User: A binder has to cover a protein's greasy patches while satisfying the charges and backbone groups it takes away from water. How does a nanobody manage that on a bacterial addiction module toxin of the RelE/StbE family?

Target: MNYSIIFSKKALKQLKKLDKYTASLITGWLRKNIEGCTDPRQYGKGLTSNRSGEWRYRVGNYRVIAEIKDEQVIVLVVAIGHRSNIYEKQ

Starting nanobody: QWQLVESGGGLVQAGGSLRLSCTASGFTFSDYAMGWYRQTAGNEREWVAFIQDQVGAYKADSVKGRFTISRDNAKNTVYLQMNSLKPEDTAVYYCAATYHDDPGLQHWGQGTPVTVSS

Backbone model:
């Protein structure tokens, strides 16, 4: 079963605010390691969030917050940000 | 009501090309990530390629360099250009639309069969 990555509107907006090189590193890492994978949890760590089942990936100094939707075989990226700012409300 | 209508499948000899199309209606096309999946008899559906506006396209390693996904939002259509086809590409190809803020909102086409003869 191969997972597809989808970016929420919020995550797309955050990605567009990053410089091109940083955005390439993040999307490149996700494409290499998560897109088309059979185990999206082999990297990263689970977060203690309510019902969302949120997962966190680390790409350099940046964090990618995702919801892993096993029924749809989708990794939904819900937020992207620098490790010091990732939980900042928007 | 939403619809996804695939077309362009058929019989082709190995080394040949096909272009699949999937035309959508009944939802805001640009809010959906579009993908192609395929299924052979007795097996699970397998991801082939995927495209989301402002992110780009991704494809499975097995089709890298041979298949290209693109979308035309003005025509509400996603395409799969399949080149250098091999017999192992024989499958029913499905178009899928997934809402990028809620993947539980997902639409599937009925599929278009592709047969690649040796």
């Amino acid at each position: 079963m191969n997972y597809s990555i989808i970016f929420s509107k919020k995550a797309l907006k955050q990605l567009k605010k990053l410089d091109k090189y940083t955005a390439s590193l993040i999307t490149g890492w996700l494409r290499k390691n998560i897109e088309g994978c059979t185990d999206p949890r082999q990297y990263g760590k689970g977060l203690t969030s309510n019902r969302s089942g949120e997962w966190r990936y680390r790409v350099g100094n940046y964090r990618v917050i995702a919801e892993i939707k096993d029924e749809q075989v989708i990794v939904l990226v819900v937020a992207i940000g620098h490790r010091s700012n990732i939980y900042e409300k928007q | 009501q939403w619809q996804l209508v695939e077309s362009g499948g058929g019989l082709v000899q190995a080394g040949g090309s096909l272009r699949l199309s999937c035309t959508a209606s009944g939802f805001t096309f640009s809010d959906y990530a579009m993908g192609w999946y395929r299924q052979t008899a007795g097996n699970e559906r397998e991801w082939v390629a995927f495209i989301q506006d402002q992110v780009g396209a991704y494809k499975a390693d097995s089709v890298k360099g041979r298949f290209t996904i693109s979308r035309d939002n003005a025509k509400n259509t996603v395409y799969l250009q399949m080149n250098s086809l091999k017999p192992e590409d024989t499958a029913v190809y499905y178009c899928a639309a997934t809402y990028h803020d809620d993947p539980g909102l997902q639409h599937w086409g009925q599929g278009t069969p592709v047969t690649v003869s040796s």

Model: Comparing variants with the working design, the best so far, offers clues. All structures and binding effects here are computed, not measured. Changes always refer to the binder, which is numbered sequentially rather than by an antibody scheme.

User: What does p.Asp31Glu do in CDR1?

Model: Asp31 has no assignable contacts, because the starting nanobody cannot be placed reliably. The variant is predicted to bind more tightly and becomes the working design. Glu31 carries the same charge one carbon farther out but finds no steady partner, so contacts leave the gain unexplained.

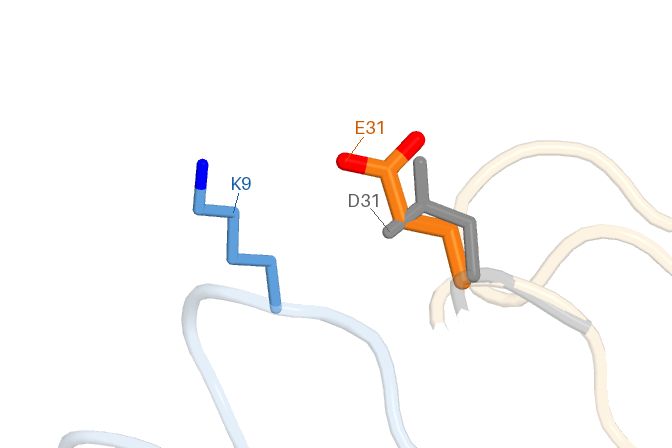
The p.Asp31Glu change near target Lys9, with the old side chain gray, the new one orange and target residues blue. Throughout, dashed lines are the polar contacts of just the one model drawn; the description keeps to bonds found in a majority of the models.

User: And p.Gln106Thr in CDR3?

Model: Gln106 rests against target Gln72. With threonine, the nanobody is predicted to bind far more weakly and has no dependable pose. The shorter, branched side chain may fail to reach that target loop.

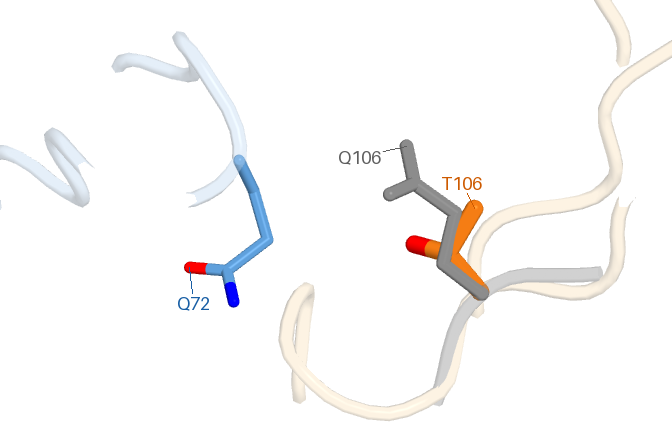
The p.Gln106Thr change beside target Gln72.

User: What about p.Gln52Tyr + p.His100Leu + p.Gln106Thr?

Model: In CDR2, Gln52 lies against target Ile6 and Phe7 and hydrogen-bonds to the Phe7 backbone. In CDR3, His100 grazes target Ile6 through Lys9 and Leu76, while Gln106 meets target Gln72. This combination is predicted to bind far more weakly. Its placement is uncertain, and since p.Gln106Thr is damaging alone, the other changes cannot be judged.

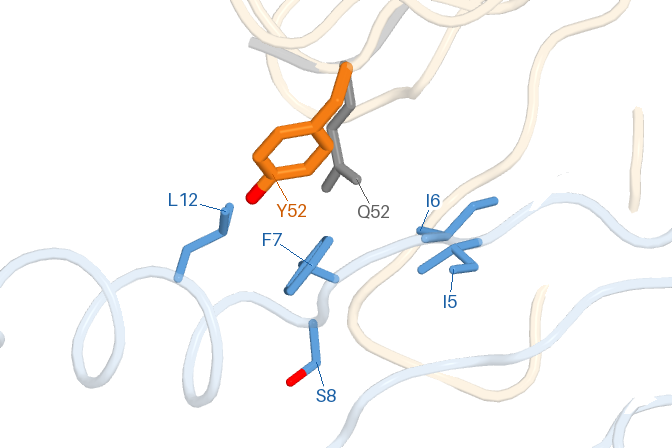
The p.Gln52Tyr change overlaid on the earlier design's pose, near target Ile6 and Phe7.

User: How does p.Tyr58Leu + p.Asp101Thr + p.Gly104Arg fare?

Model: Tyr58 in CDR2 leans on target Arg31 and Glu35. In CDR3, Asp101 touches target Ser8 and hydrogen-bonds to the target's Lys9 backbone, and Gly104 brushes target Gln72. The variant is predicted to bind far more weakly. No clear pose emerges, and losing the ring, the carboxylate or glycine's flexibility could each contribute.

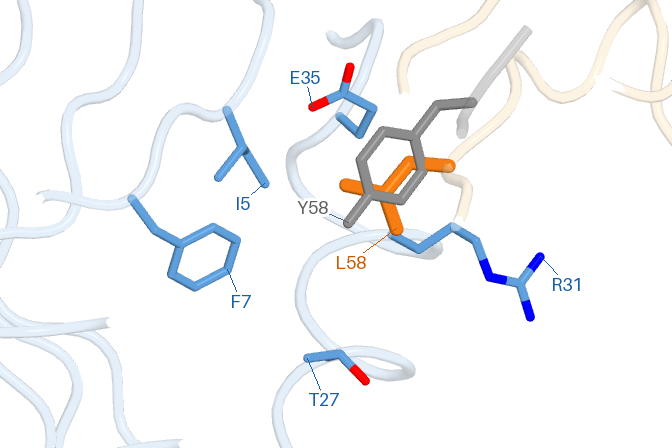
The p.Tyr58Leu change among target Ile5, Phe7, Arg31 and Glu35.

User: What happens with p.Val55Ile?

Model: Val55 in CDR2 contacts target Phe7. Predicted binding is essentially unchanged, so valine stays. Isoleucine also reaches target Leu12, while binder Glu44 loses contact with target Met1, and these effects may offset each other.

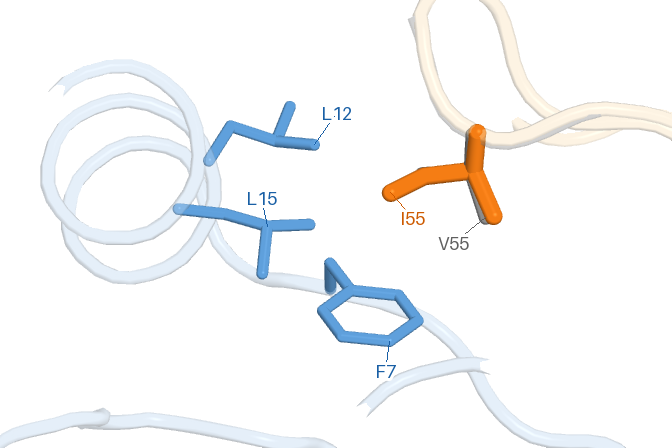
The p.Val55Ile change with target Phe7, Leu12 and Leu15.

User: And p.Gly104Ile?

Model: Gly104 only skims target Gln72. Isoleucine here is predicted to make the nanobody bind far more weakly, with no reliable placement. A bulky, branched residue may not fit this part of CDR3.

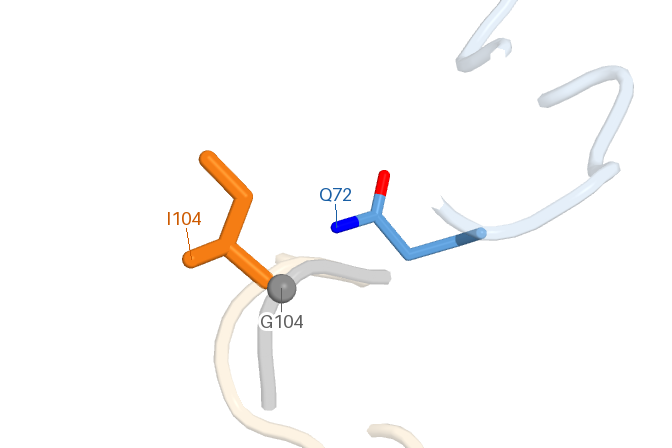
The p.Gly104Ile change beside target Gln72.

User: What about p.Gly104Ser?

Model: This trial starts from the same glycine near target Gln72. The variant is predicted to bind more tightly and becomes the working design. Serine's contact is just as faint, so the benefit may lie within the loop, where a small side chain could limit motion without crowding.

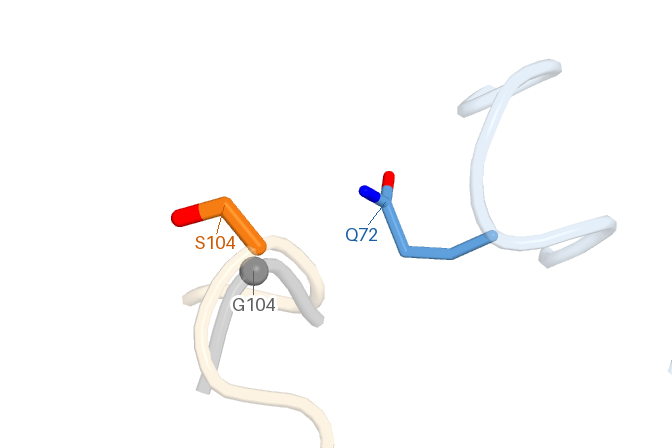
The p.Gly104Ser change beside target Gln72.

User: What comes of p.Gln52Leu + p.His100Asn + p.Pro103Arg?

Model: Gln52 bonds to the target's Phe7 backbone, His100 now rests on target Lys9, and Pro103 in CDR3 sits against target Lys69, Gln72, Ile74 and Leu76. The resulting nanobody is predicted to bind far more weakly and cannot be positioned with confidence. Leucine cannot make that hydrogen bond, and arginine brings positive charge toward target Lys69, but neither explanation is tested separately.

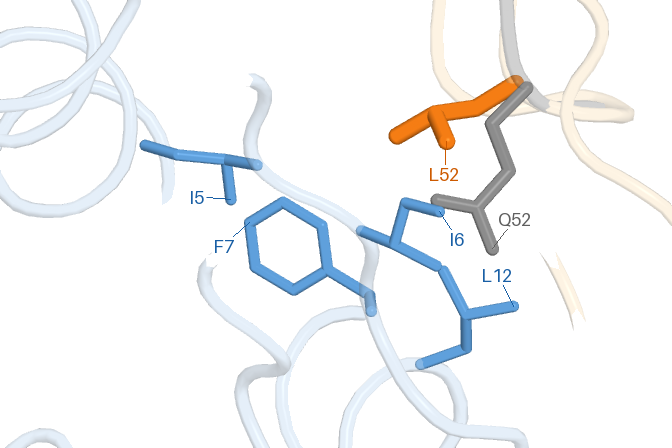
The p.Gln52Leu change overlaid on the earlier design's pose, near target Ile6 and Phe7.

User: What does p.His100Gly do alone?

Model: His100 lies against target Lys9. Without its side chain, the binder is predicted to bind far more weakly, and its pose is unresolved. Glycine probably gives up that packing and loosens CDR3.

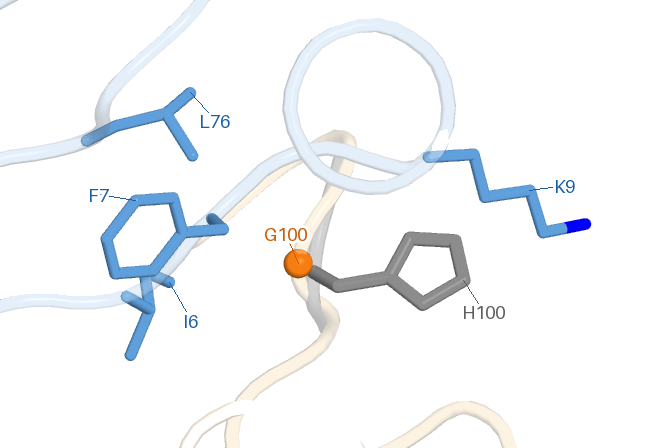
The p.His100Gly change with target Ile6, Phe7, Lys9 and Leu76.

User: And p.Tyr58Phe?

Model: Tyr58 contacts target Arg31 and Glu35. The phenylalanine version is predicted to bind more tightly and is carried forward. Its ring keeps both partners and adds target Ile5 and Phe7, suggesting that it settles against these hydrophobic strand residues more easily without a hydroxyl.

Elsewhere, binder Trp47 gains target Tyr3 and Ser4, and binder Gln54 gains target Leu12. Binder Asp101 and Pro103 let go of target Ser8 and Gln72, respectively.

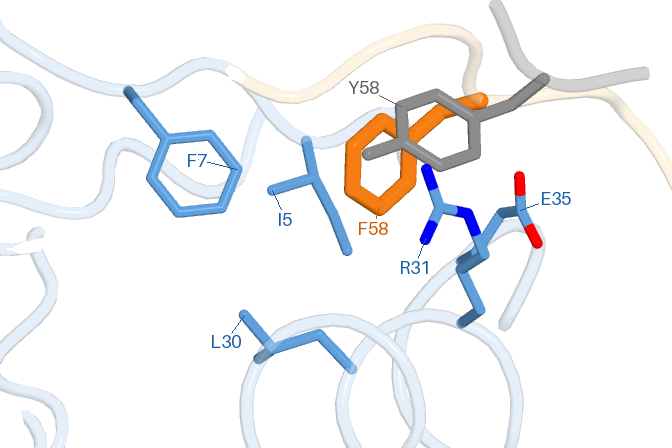
The p.Tyr58Phe change among target Ile5, Phe7, Arg31 and Glu35.

User: How about p.Asp101Trp?

Model: Asp101 hydrogen-bonds to the backbone of target Lys9. This variant is predicted to bind far more weakly, with no trustworthy pose. The likely problem is that a large indole cannot replace a compact hydrogen-bond acceptor.

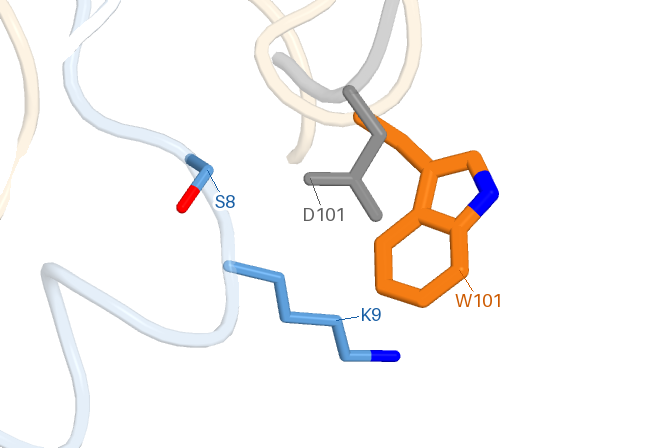
The p.Asp101Trp change near target Ser8 and Lys9.

User: What follows from p.Lys59Tyr?

Model: Lys59 in CDR2 uses its backbone to hydrogen-bond with target Glu35. With tyrosine, the design is predicted to bind more weakly. That bond survives, but binder Gln54 loses target Leu12. Removing a positive charge near the target's glutamate may also matter.

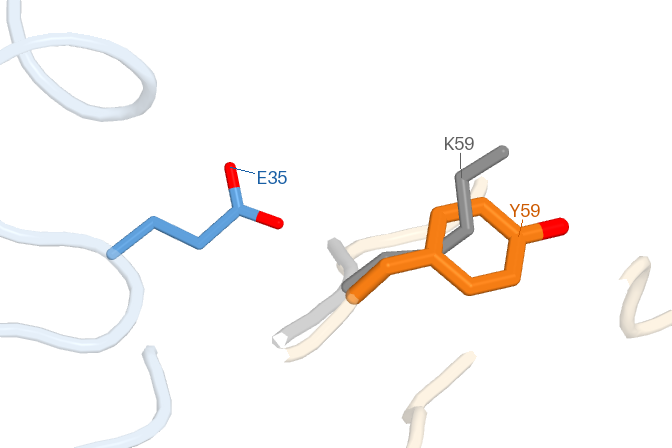
The p.Lys59Tyr change beside target Glu35.

User: And p.Gln52Ser?

Model: Gln52 covers target Ile6 and Phe7 and bonds to the latter's backbone. The serine variant is predicted to bind far more weakly and lacks a convincing pose. Serine is polar too, but probably too short to reach the strand.

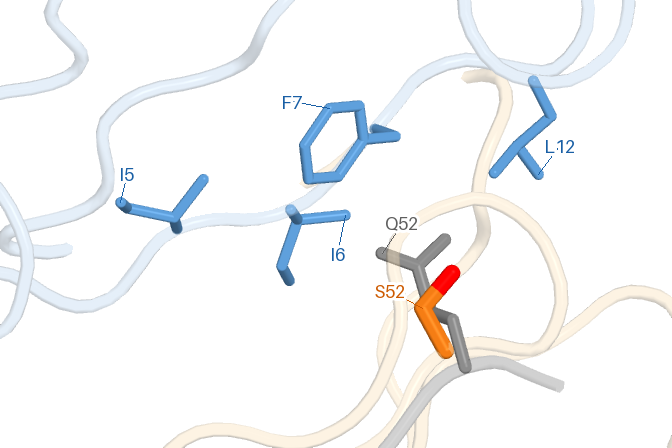
The p.Gln52Ser change overlaid on the earlier design's pose, near target Ile6 and Phe7.

User: What does p.His100Phe do?

Model: His100 again starts against target Lys9. The nanobody is predicted to bind far more weakly. Phe100 touches target Lys9 and Leu12, binder Glu31 gains a salt bridge to target Lys9, and binder Tyr37 hydrogen-bonds to target Ser4. However, binder Trp47 leaves target Tyr3 and Ser4, and binder Lys64 loses its salt bridge with target Glu35. The larger ring may shift the nanobody, gaining local contacts at a greater cost elsewhere.

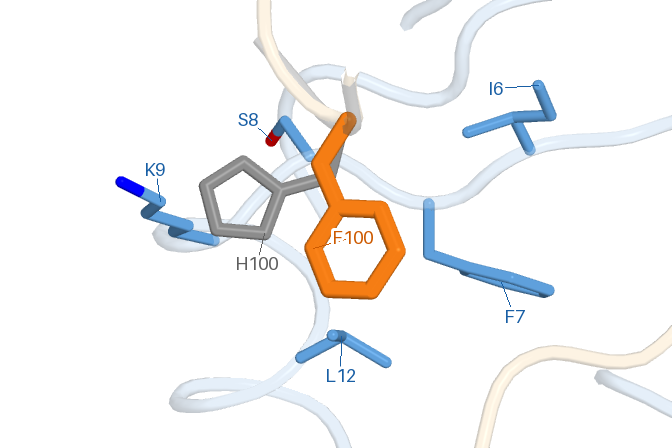
The p.His100Phe change with target Ile6 through Lys9 and Leu12.

User: How does p.Thr98Val fare?

Model: Thr98 in CDR3 presses on target Ile6. The variant is predicted to bind more tightly, making it the working design. Valine keeps the same contact with nearly the same shape, but replaces a hydroxyl with a methyl, which probably costs less to bury against isoleucine.

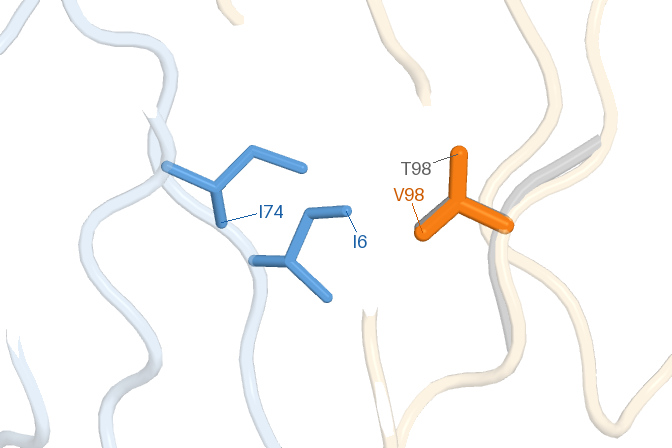
The p.Thr98Val change near target Ile6 and Ile74.

User: What about p.Gln54Val + p.His100Gln + p.Pro103Val?

Model: Gln54 in CDR2 meets target Leu12, His100 meets target Lys9, and Pro103 meets target Lys69, Ile74 and Leu76. This combination is predicted to bind more tightly, and all three changes are kept.

Val54 retains target Leu12, and Val103 adds target Ile6 to proline's partners. Gln100 lightly brushes target Ile6 through Lys9, Leu12 and Leu76, while binder Glu31 forms a salt bridge with target Lys9. Better hydrophobic matching is plausible, though no single change can take the credit.

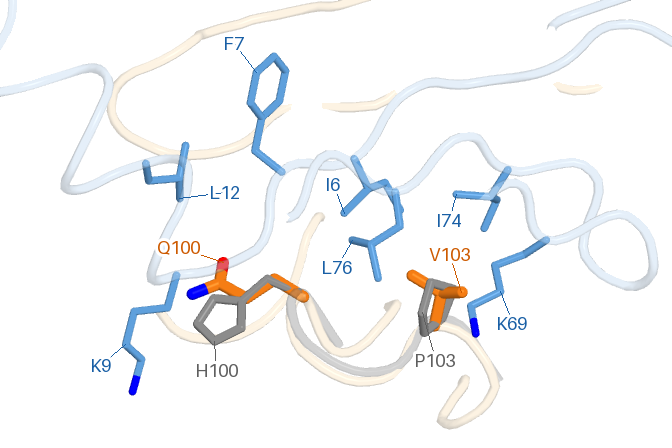
The p.Pro103Val + p.His100Gln changes among target Ile6, Lys9, Lys69, Ile74 and Leu76.

User: And p.Gln52Met + p.Lys59Asn + p.Gln100Val?

Model: Gln52 bonds to the target's Phe7 backbone, the Lys59 backbone bonds to target Glu35, and Gln100 skims the surface around target Ser8. The variant is predicted to bind far more weakly.

Met52 preserves the packing but loses the hydrogen bond, Asn59 keeps its backbone bond, and Val100 contacts target Ile6 and Ser8. Target Lys9 gains a hydrogen bond with binder Tyr99 and a salt bridge with binder Asp101. The lost bond may outweigh these additions, but this trial does not isolate it.

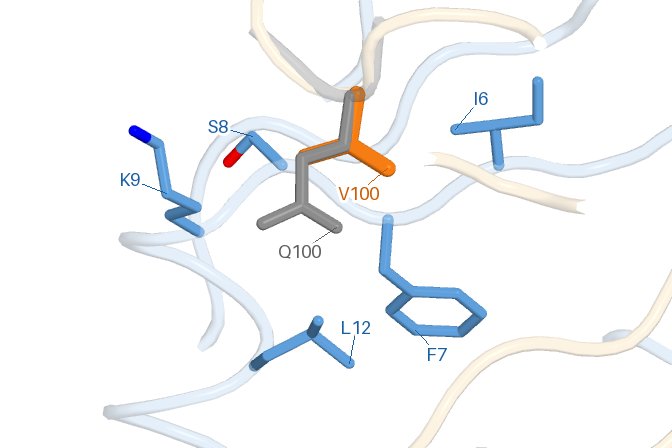
The p.Gln100Val change with target Ile6 through Lys9 and Leu12.

User: What happens with p.Asp101Gln?

Model: Asp101 holds the backbone of target Lys9 through a hydrogen bond. With glutamine, the nanobody is predicted to bind more weakly. Gln101 merely grazes that lysine, and binder Glu31 loses its salt bridge to it. A short, charged acceptor seems to fit better than a longer, neutral amide.

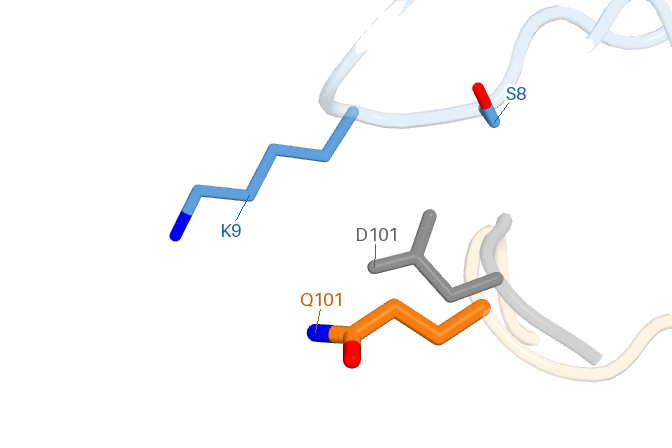
The p.Asp101Gln change near target Ser8 and Lys9.

User: And p.Gln52Phe?

Model: Gln52 still lies across target Ile6 and Phe7, bonded to the Phe7 backbone. This variant is predicted to bind far more weakly. The ring touches target Ile5, Ile6 and Phe7 but cannot form that bond. Binder Val54 also loses target Leu12, and binder Asp101 trades its bond to the target's Lys9 backbone for a salt bridge with that residue. Extra packing apparently cannot replace well-placed hydrogen bonds.

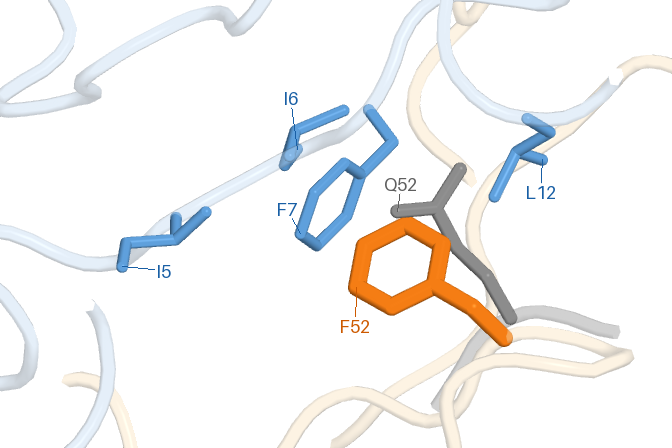
The p.Gln52Phe change among target Ile5, Ile6, Phe7 and Leu12.

User: Which design ranks highest overall?

Model: It is the one carrying p.Asp31Glu + p.Gln54Val + p.Tyr58Phe + p.Thr98Val + p.His100Gln + p.Pro103Val + p.Gly104Ser. It is predicted to bind far more tightly than the start, with a confidently modelled interface.

Its sequence: QWQLVESGGGLVQAGGSLRLSCTASGFTFSEYAMGWYRQTAGNEREWVAFIQDVVGAFKADSVKGRFTISRDNAKNTVYLQMNSLKPEDTAVYYCAAVYQDDVSLQHWGQGTPVTVSS

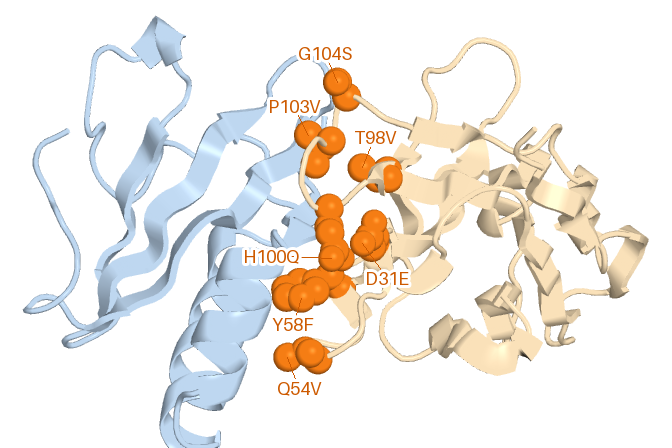
The whole final complex, with the target pale blue, the binder pale orange and side chains that differ from the start as orange spheres.

User: So what does this target want from a binder?

Model: The predictions favor hydrophobic cover for the target's Ile5 to Phe7 strand and nearby Leu12, Ile74 and Leu76. The binder supplies it through Phe50, Phe58 and valines at 54, 55, 98 and 103, with Trp47 alongside on target Tyr3 and Ser4.

They also favor polar side chains of suitable length to reach the target's backbone: binder Gln52 for target Phe7, and binder Asp101 for target Lys9. Around these, binder Glu31 and Lys64 pair with target Lys9 and Glu35, while the CDR2 backbone bonds to target Arg31 and Glu35.

Within the binder, the predictions support keeping Lys59, Gln106 and a small residue such as serine at 104. They argue against glycine or phenylalanine at 100, bulk at 101 or 104, and giving up a bond to the target's backbone for more contact.